Biochemist: The target is a nitroreductase domain-containing protein from Gammaproteobacteria.

Target sequence: MLDPVPRALPARYQPFVWPPGVRLRLAPRNETLELDLVALLEQRQTRRDFKKPVEDAKLGEFFWLACRNRSSHPSPFGPDQESRVHPSAGAMHPIHVFVSRDAGPWMRYDPVEHALIELPGSTDSATAGRNAANRIFNLNQGVLLGLVAEPGKTAAKYENHETLVWRDAGVLLGYMSLVAEALRLDFCPLGITGQTHLTDYLPEASQLQAAGLAALGEA

Starting binder sequence: SEELKKALEKLSEEELMKLIEALLDELAEMAENGADKEDINDLYLIMFEAVEVLHEKEPSEEDAEKASDLVLEAEDIFEDVHGLDVYVVHPRR

Predicted starting complex, target first:
């Protein structure tokens, strides 16, 4: 395994083009969340006692605090470099988040617009993802999250980029686990990548790579 | 732009190296003096175009390495100016 190295000449990467889809806007967080970080860290644990659906407002708070874009900037790499609420190698942010809340299609989180966007044709794949999660524990009406990497964004800046992509996925999972705890939501990363459940229906899916499933619920 | 790239293609390897160094110096000065961020972005992207053209001329290993170091410095300035939350820092060559 080789260390990542900034490219001597950055490669231009053409970002993945997402199909258009039905948009569900999420509510931004309107209130200050006061929290004792030490207490949060002492009580945080992987939780999977999913008893009721996560309401749109709560899901909006989760994404606002864990995933939101704060600014975007033109870059020589092709994709914009972004400041988000979580860091990324080179500020390239290769990790996309897919959301399955029920028997419907995958929806993609849009961190710039703070919205979920339906991915057409994805219902069978989302169902397969929920079935895979249910073999691990009872998902009930919980939210299945799919991390989907776009490694080309990171590769545009770095040689040997793959460790940075996986590291970004792990960093995002860490933020998600803390934010979920702070919002009194259950969060459980799953030990499966989701490779056959996330991108089969997308044109040009070779630009994308599954980076793990996780579940978000309310007790 | 296409016009900018054509103009850069007329420069020699030596002229391109001098231009890239001058662009970095100007970028650093603009960042230090709090220049408009859009002007900083424009200059940064012009520097990248010059480096691309240099690479197309198959430069010496010495010039390629020097240009890479200058680009990394420019990237640091750009990231700082925009407050990008980058967690990976690599040593310069």

Structural biologist: Every structure and binding change here is predicted by computation rather than measured.

Biochemist: Is the Y44I variant predicted to be the better binder?

Structural biologist: No, it is predicted to be comparable. Tyr44, in the binder's third helix, rests against the target's Pro76, which the smaller isoleucine only grazes. That ring contact seems dispensable, and the starting design remains the running best.

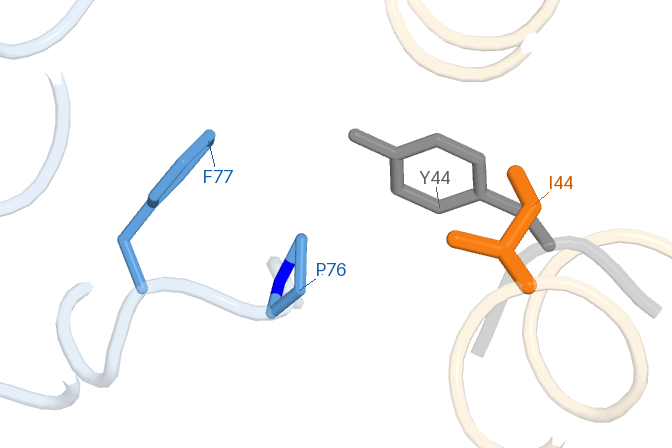
Y44I near the target's Pro76 and Phe77, with the old side chain gray, the new one orange and target residues blue. Only one of the repeated predictions is pictured each time, with dashes for its possible hydrogen bonds; the text counts only contacts that most of the models share.

Biochemist: Would Y87L, in the binder's tail loop, outcompete the running best?

Structural biologist: Yes, the model suggests it would. Tyrosine touches the target's Pro87, Ser88, Ala89, Arg167 and Asp168. Leucine keeps these neighbors and gives up a hydrogen bond to Asp168, but reaches the target's Val171 and adds a backbone hydrogen bond with Ser88. A compact, branched hydrophobic side chain probably fits better. Y87L is carried forward.

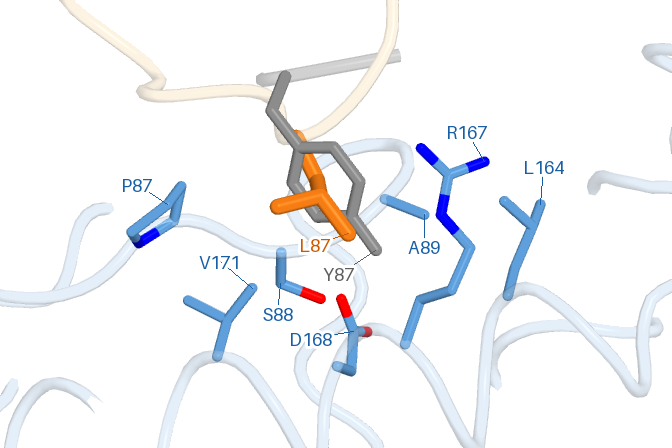
Y87L among the target's Pro87, Ser88, Ala89, Arg167, Asp168 and Val171.

Biochemist: Does H82M outperform the running best?

Structural biologist: No, they are expected to perform alike. His82, in the binder's fourth helix, leans on the target's His73 and hydrogen-bonds to it. Methionine preserves the contact without the bond, which suggests the bond is not essential. His82 stays for now.

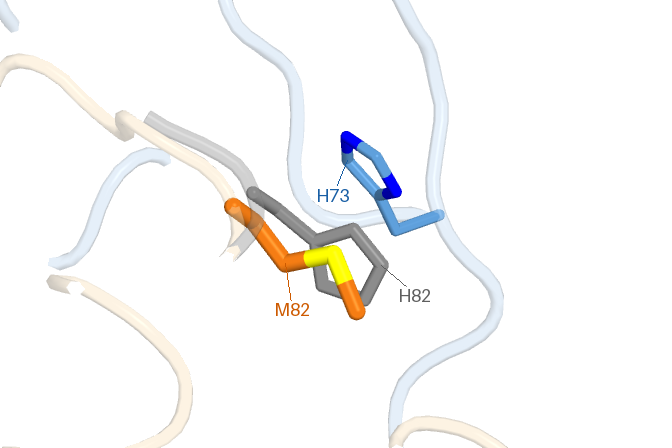
H82M beside the target's His73.

Biochemist: Is E52R predicted to bind better?

Structural biologist: No, about the same. Glu52, in the binder's third helix, forms a salt bridge with the target's Arg12. Arginine puts like charges close together, but also hydrogen-bonds to the target's backbone at Pro10, Ala11 and Pro76. Those bonds may offset the repulsion. The mutation is not kept.

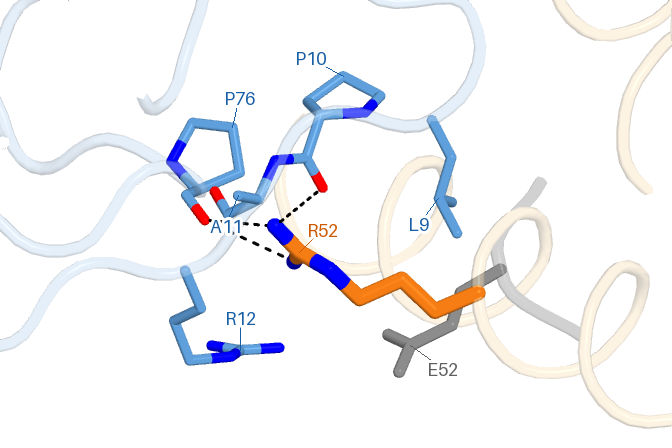
E52R with the target's Pro10, Ala11, Arg12 and Pro76.

Biochemist: Would S68Y with D80E, both in the fourth helix, outcompete the running best?

Structural biologist: Yes, plausibly, going by the prediction. The binder's Ser68 touches only the target's Ala8, whereas tyrosine lies along Pro6, Arg7 and Ala8 and hydrogen-bonds to the Pro6 backbone. Binder position 80 has no lasting target contact with either acid. The tyrosine's broader reach is the likelier cause, though neither mutation is tested alone. Both join the running best.

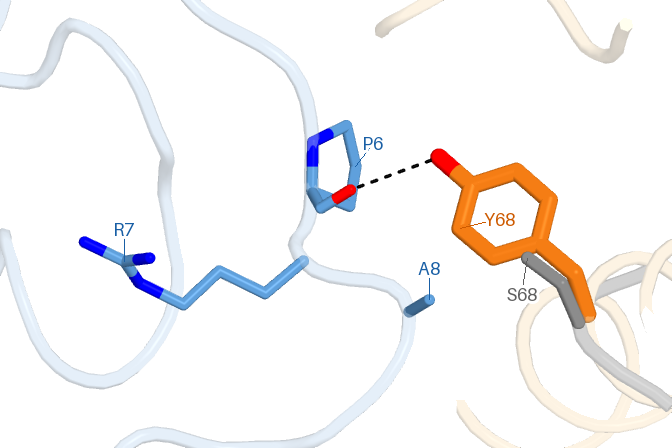
S68Y along the target's Pro6, Arg7 and Ala8.

Biochemist: Does L87M outperform that design?

Structural biologist: No, it is predicted to underperform. Methionine retains the backbone bond with the target's Ser88 and touches Ala89 and Arg167, but loses leucine's contacts with Pro87, Asp168 and Val171. Being hydrophobic is apparently not enough, and the unbranched chain may fill this site less well. The binder keeps Leu87.

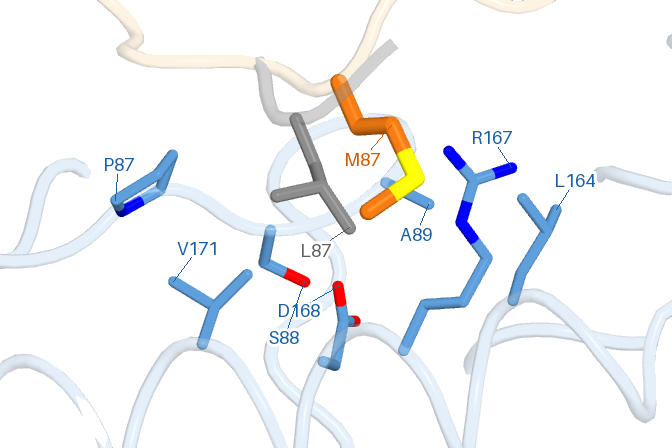
L87M amid the target's Pro87, Ser88, Ala89, Arg167, Asp168 and Val171.

Biochemist: Is N41S with E75F predicted to be the better binder?

Structural biologist: No, it comes out comparable. Asn41, in the binder's third helix, just brushes the target's Pro74, and serine makes no consistent contact. In the fourth helix, Glu75 forms a salt bridge with the target's Lys157, while phenylalanine lies against Lys157 and the target's Phe77. Nonpolar contact may compensate for the lost charge pair here. Neither mutation is kept.

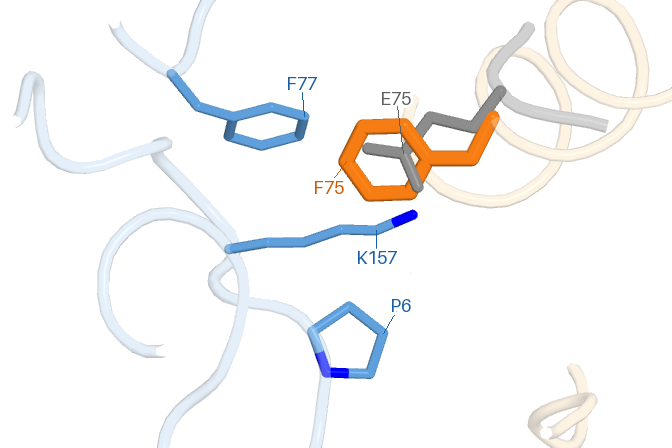
E75F near the target's Phe77 and Lys157.

Biochemist: Would L84D with L87A, both in the tail loop, outcompete the running best?

Structural biologist: No, it is expected to lose by a wide margin. The binder's Leu84 nestles against the target's Gln81, Glu82, Ser83 and Ala91. Aspartate keeps only Ser83 of these, hydrogen-bonding to it, and adds a salt bridge with the target's Arg70. Alanine at binder position 87 loses its hold on the target, and the binder shifts. New polar bonds seem a poor substitute for the leucines, though the blame cannot be divided. Both leucines stay.

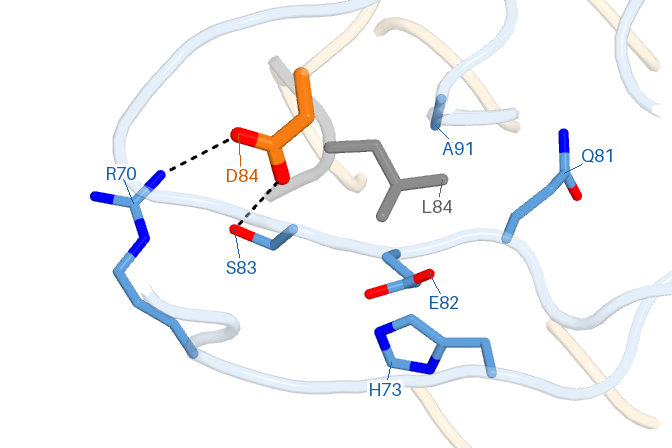
L84D with the target's Arg70, Gln81, Glu82, Ser83 and Ala91.

Biochemist: Does the combination of L45E, H82W and L84M outperform the running best?

Structural biologist: No, it is predicted to do far worse. In the running best, the binder's Leu45, in the third helix, covers the target's Ser75 and Pro76, while its His82 meets the target's His73 and its Leu84 fills the site by Ala91. The variant cannot be placed reliably, so its contacts are unknown. A charge against proline, a bulky tryptophan or the loss of leucine's shape could each contribute. All are discarded.

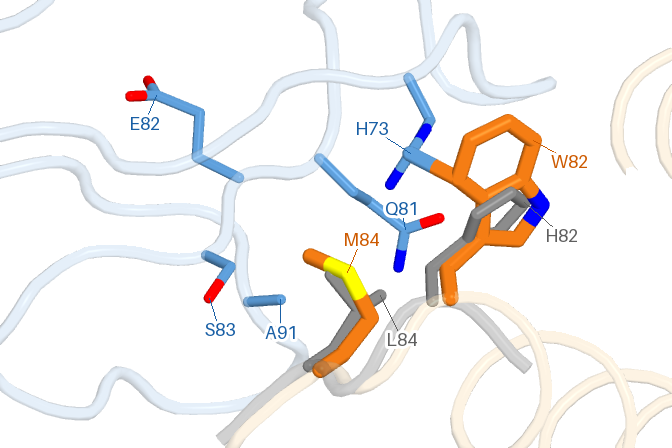
L84M and H82W near the target's His73, Gln81, Glu82, Ser83 and Ala91.

Biochemist: Is D85E predicted to improve binding?

Structural biologist: No, it is predicted to be worse. Asp85, in the binder's tail loop, touches the target's Pro87 and makes a backbone hydrogen bond with Ser88. The longer glutamate keeps both and gains a salt bridge with the target's Arg70. These contacts do not explain the decline, and the running best is unchanged.

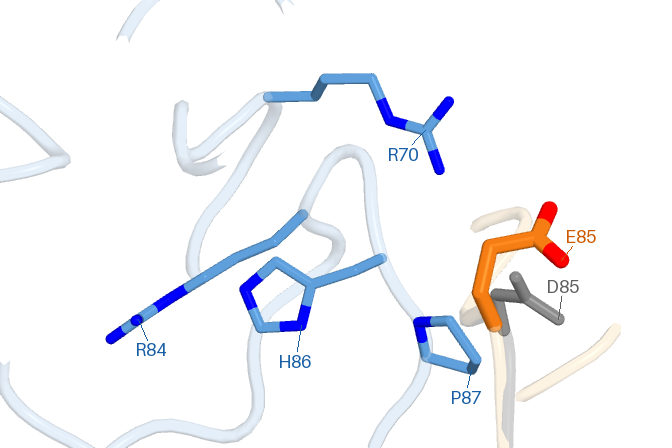
D85E near the target's Arg70 and Pro87.

Biochemist: Would H82M, D85E and H90T together outcompete the running best?

Structural biologist: Yes, the prediction is that they would. The binder's Met82 again touches the target's His73, and its Glu85 pairs with the target's Arg70. In the tail loop, His90 hydrogen-bonds to the target's Pro4 backbone and touches Pro6 and Tyr158, whereas threonine simply sits against Pro4 and Tyr158. Since H82M alone looks neutral and D85E alone worse, the gain may come from H90T or from the mutations acting together. The whole set is carried forward.

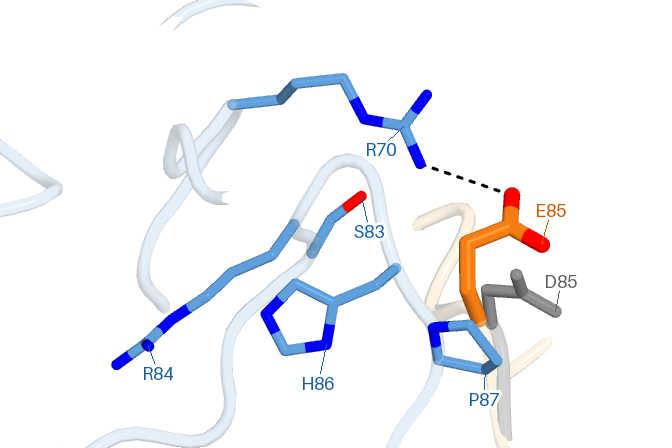
D85E beside the target's Arg70, Ser83 and Pro87.

Biochemist: Does H55Y outperform this running best?

Structural biologist: No, they perform alike in the model. His55, in the binder's third helix, rests on the target's Leu9, and tyrosine extends that contact to Ala8. Either ring seems adequate there, so His55 stays.

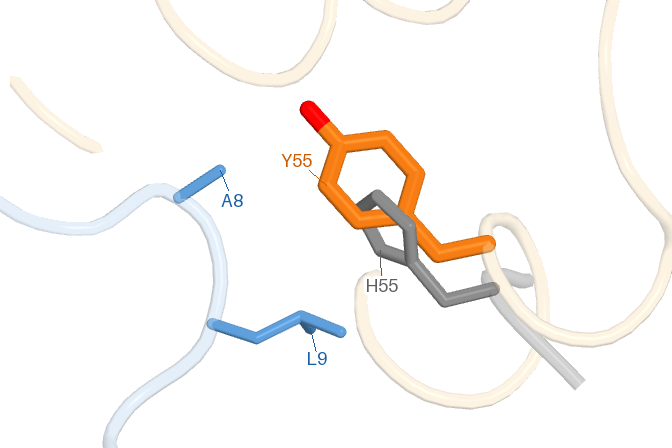
H55Y next to the target's Ala8 and Leu9.

Biochemist: Is E75F on its own predicted to give a better binder?

Structural biologist: No, it is predicted to be far worse. The binder's salt bridge from Glu75 to the target's Lys157 is removed, and no trustworthy binding position emerges. Yet the same mutation was tolerated alongside N41S in an earlier design, so the lost bridge is not a full explanation. Its cost appears to depend on the rest of the binder. Glu75 stays.

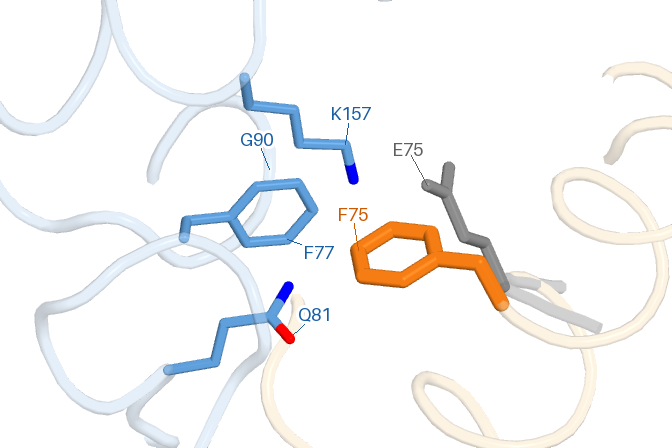
E75F, laid onto the earlier design's pose, near the target's Phe77 and Lys157.

Biochemist: Would E75F with V86L outcompete the running best?

Structural biologist: No, it would plausibly lose heavily, by this prediction. Val86, in the binder's tail loop, lies against the target's Gly90, but where leucine would sit is unclear, because the complex is again too uncertain to interpret. E75F alone already does this, so we learn only that V86L does not appear to rescue it. Neither is kept.

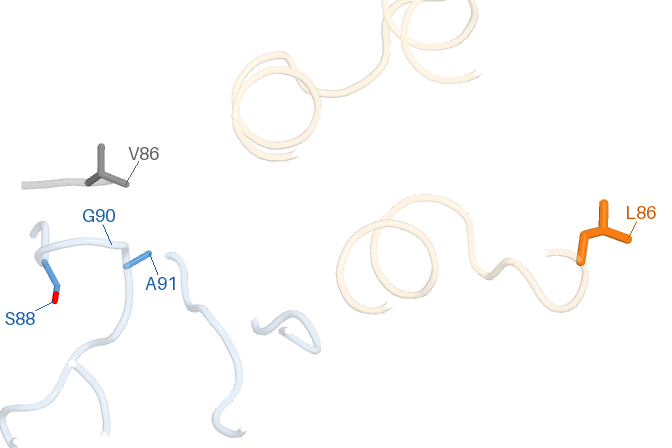
V86L, laid onto the earlier design's pose, by the target's Ser88, Gly90 and Ala91.

Biochemist: Do V51L, H55Y and F78H together outperform the running best?

Structural biologist: No, they are expected to underperform badly. In the binder's third helix, Leu51 meets the target's Leu9 more fully than valine does, while Tyr55 touches Ala8 instead of Leu9. In the fourth helix, Phe78 rests against the target's His73, but histidine loses that contact and only skims Gln81. H55Y alone looks neutral, so losing the nonpolar ring or crowding around Leu9 may be responsible. None is kept.

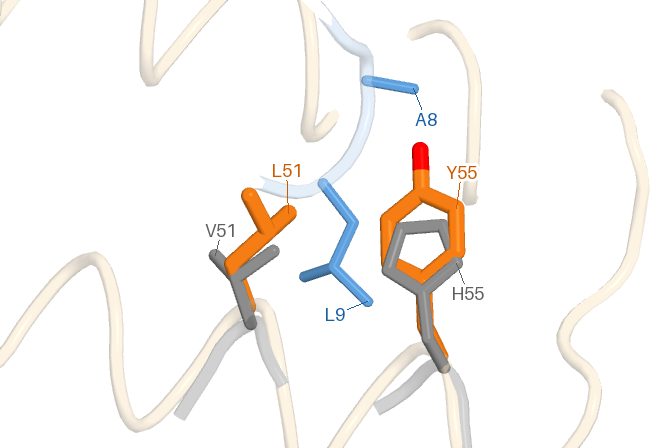
H55Y and V51L beside the target's Ala8 and Leu9.

Biochemist: Which design is best overall?

Structural biologist: The one carrying S68Y, D80E, H82M, D85E, Y87L and H90T. It is predicted to bind far better than the starting design, with a confidently modelled interface.

Final binder sequence: SEELKKALEKLSEEELMKLIEALLDELAEMAENGADKEDINDLYLIMFEAVEVLHEKEPSEEDAEKAYDLVLEAEDIFEEVMGLEVLVVTPRR

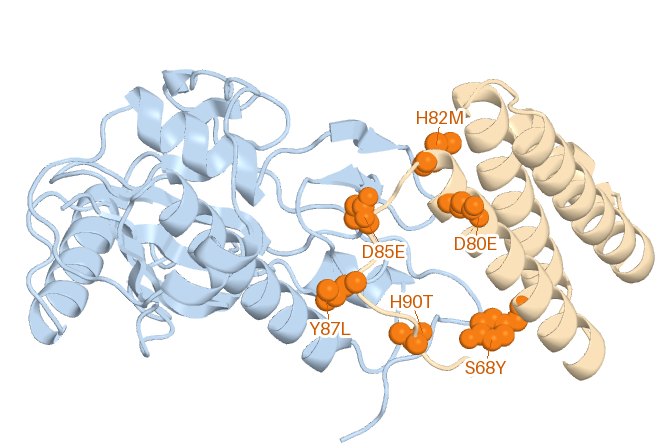
The whole final complex, with the target pale blue, the binder pale orange and side chains that differ from the start as orange spheres.

Biochemist: What does this target want from a binder?

Structural biologist: The predictions favor a closely fitted tail loop. The clearest preference is leucine at binder position 87, reaching the target's Val171, over tyrosine or methionine. The best design also keeps Leu84 against the target's Ala91, and has Glu85 by Arg70 and Thr90 by Pro4 and Tyr158, though those last substitutions are supported only in combination with Met82.

From the binder's helices, the predictions favor Tyr68 along the target's Pro6 to Ala8, and retaining nonpolar Leu45 and Phe48 at Pro76 and Phe78 at His73, although these are not tested singly. The binder's Glu75 and Glu79 pair with the target's Lys157, and Glu75 is safer kept. Binder positions 44, 52, 55 and 82 each tolerate a substitution without predicted gain.

The predictions argue against stripping the tail loop of its leucines, against combinations that make positions 45 or 78 polar, and against assuming that an added salt bridge helps or that a mutation behaves alike in every design.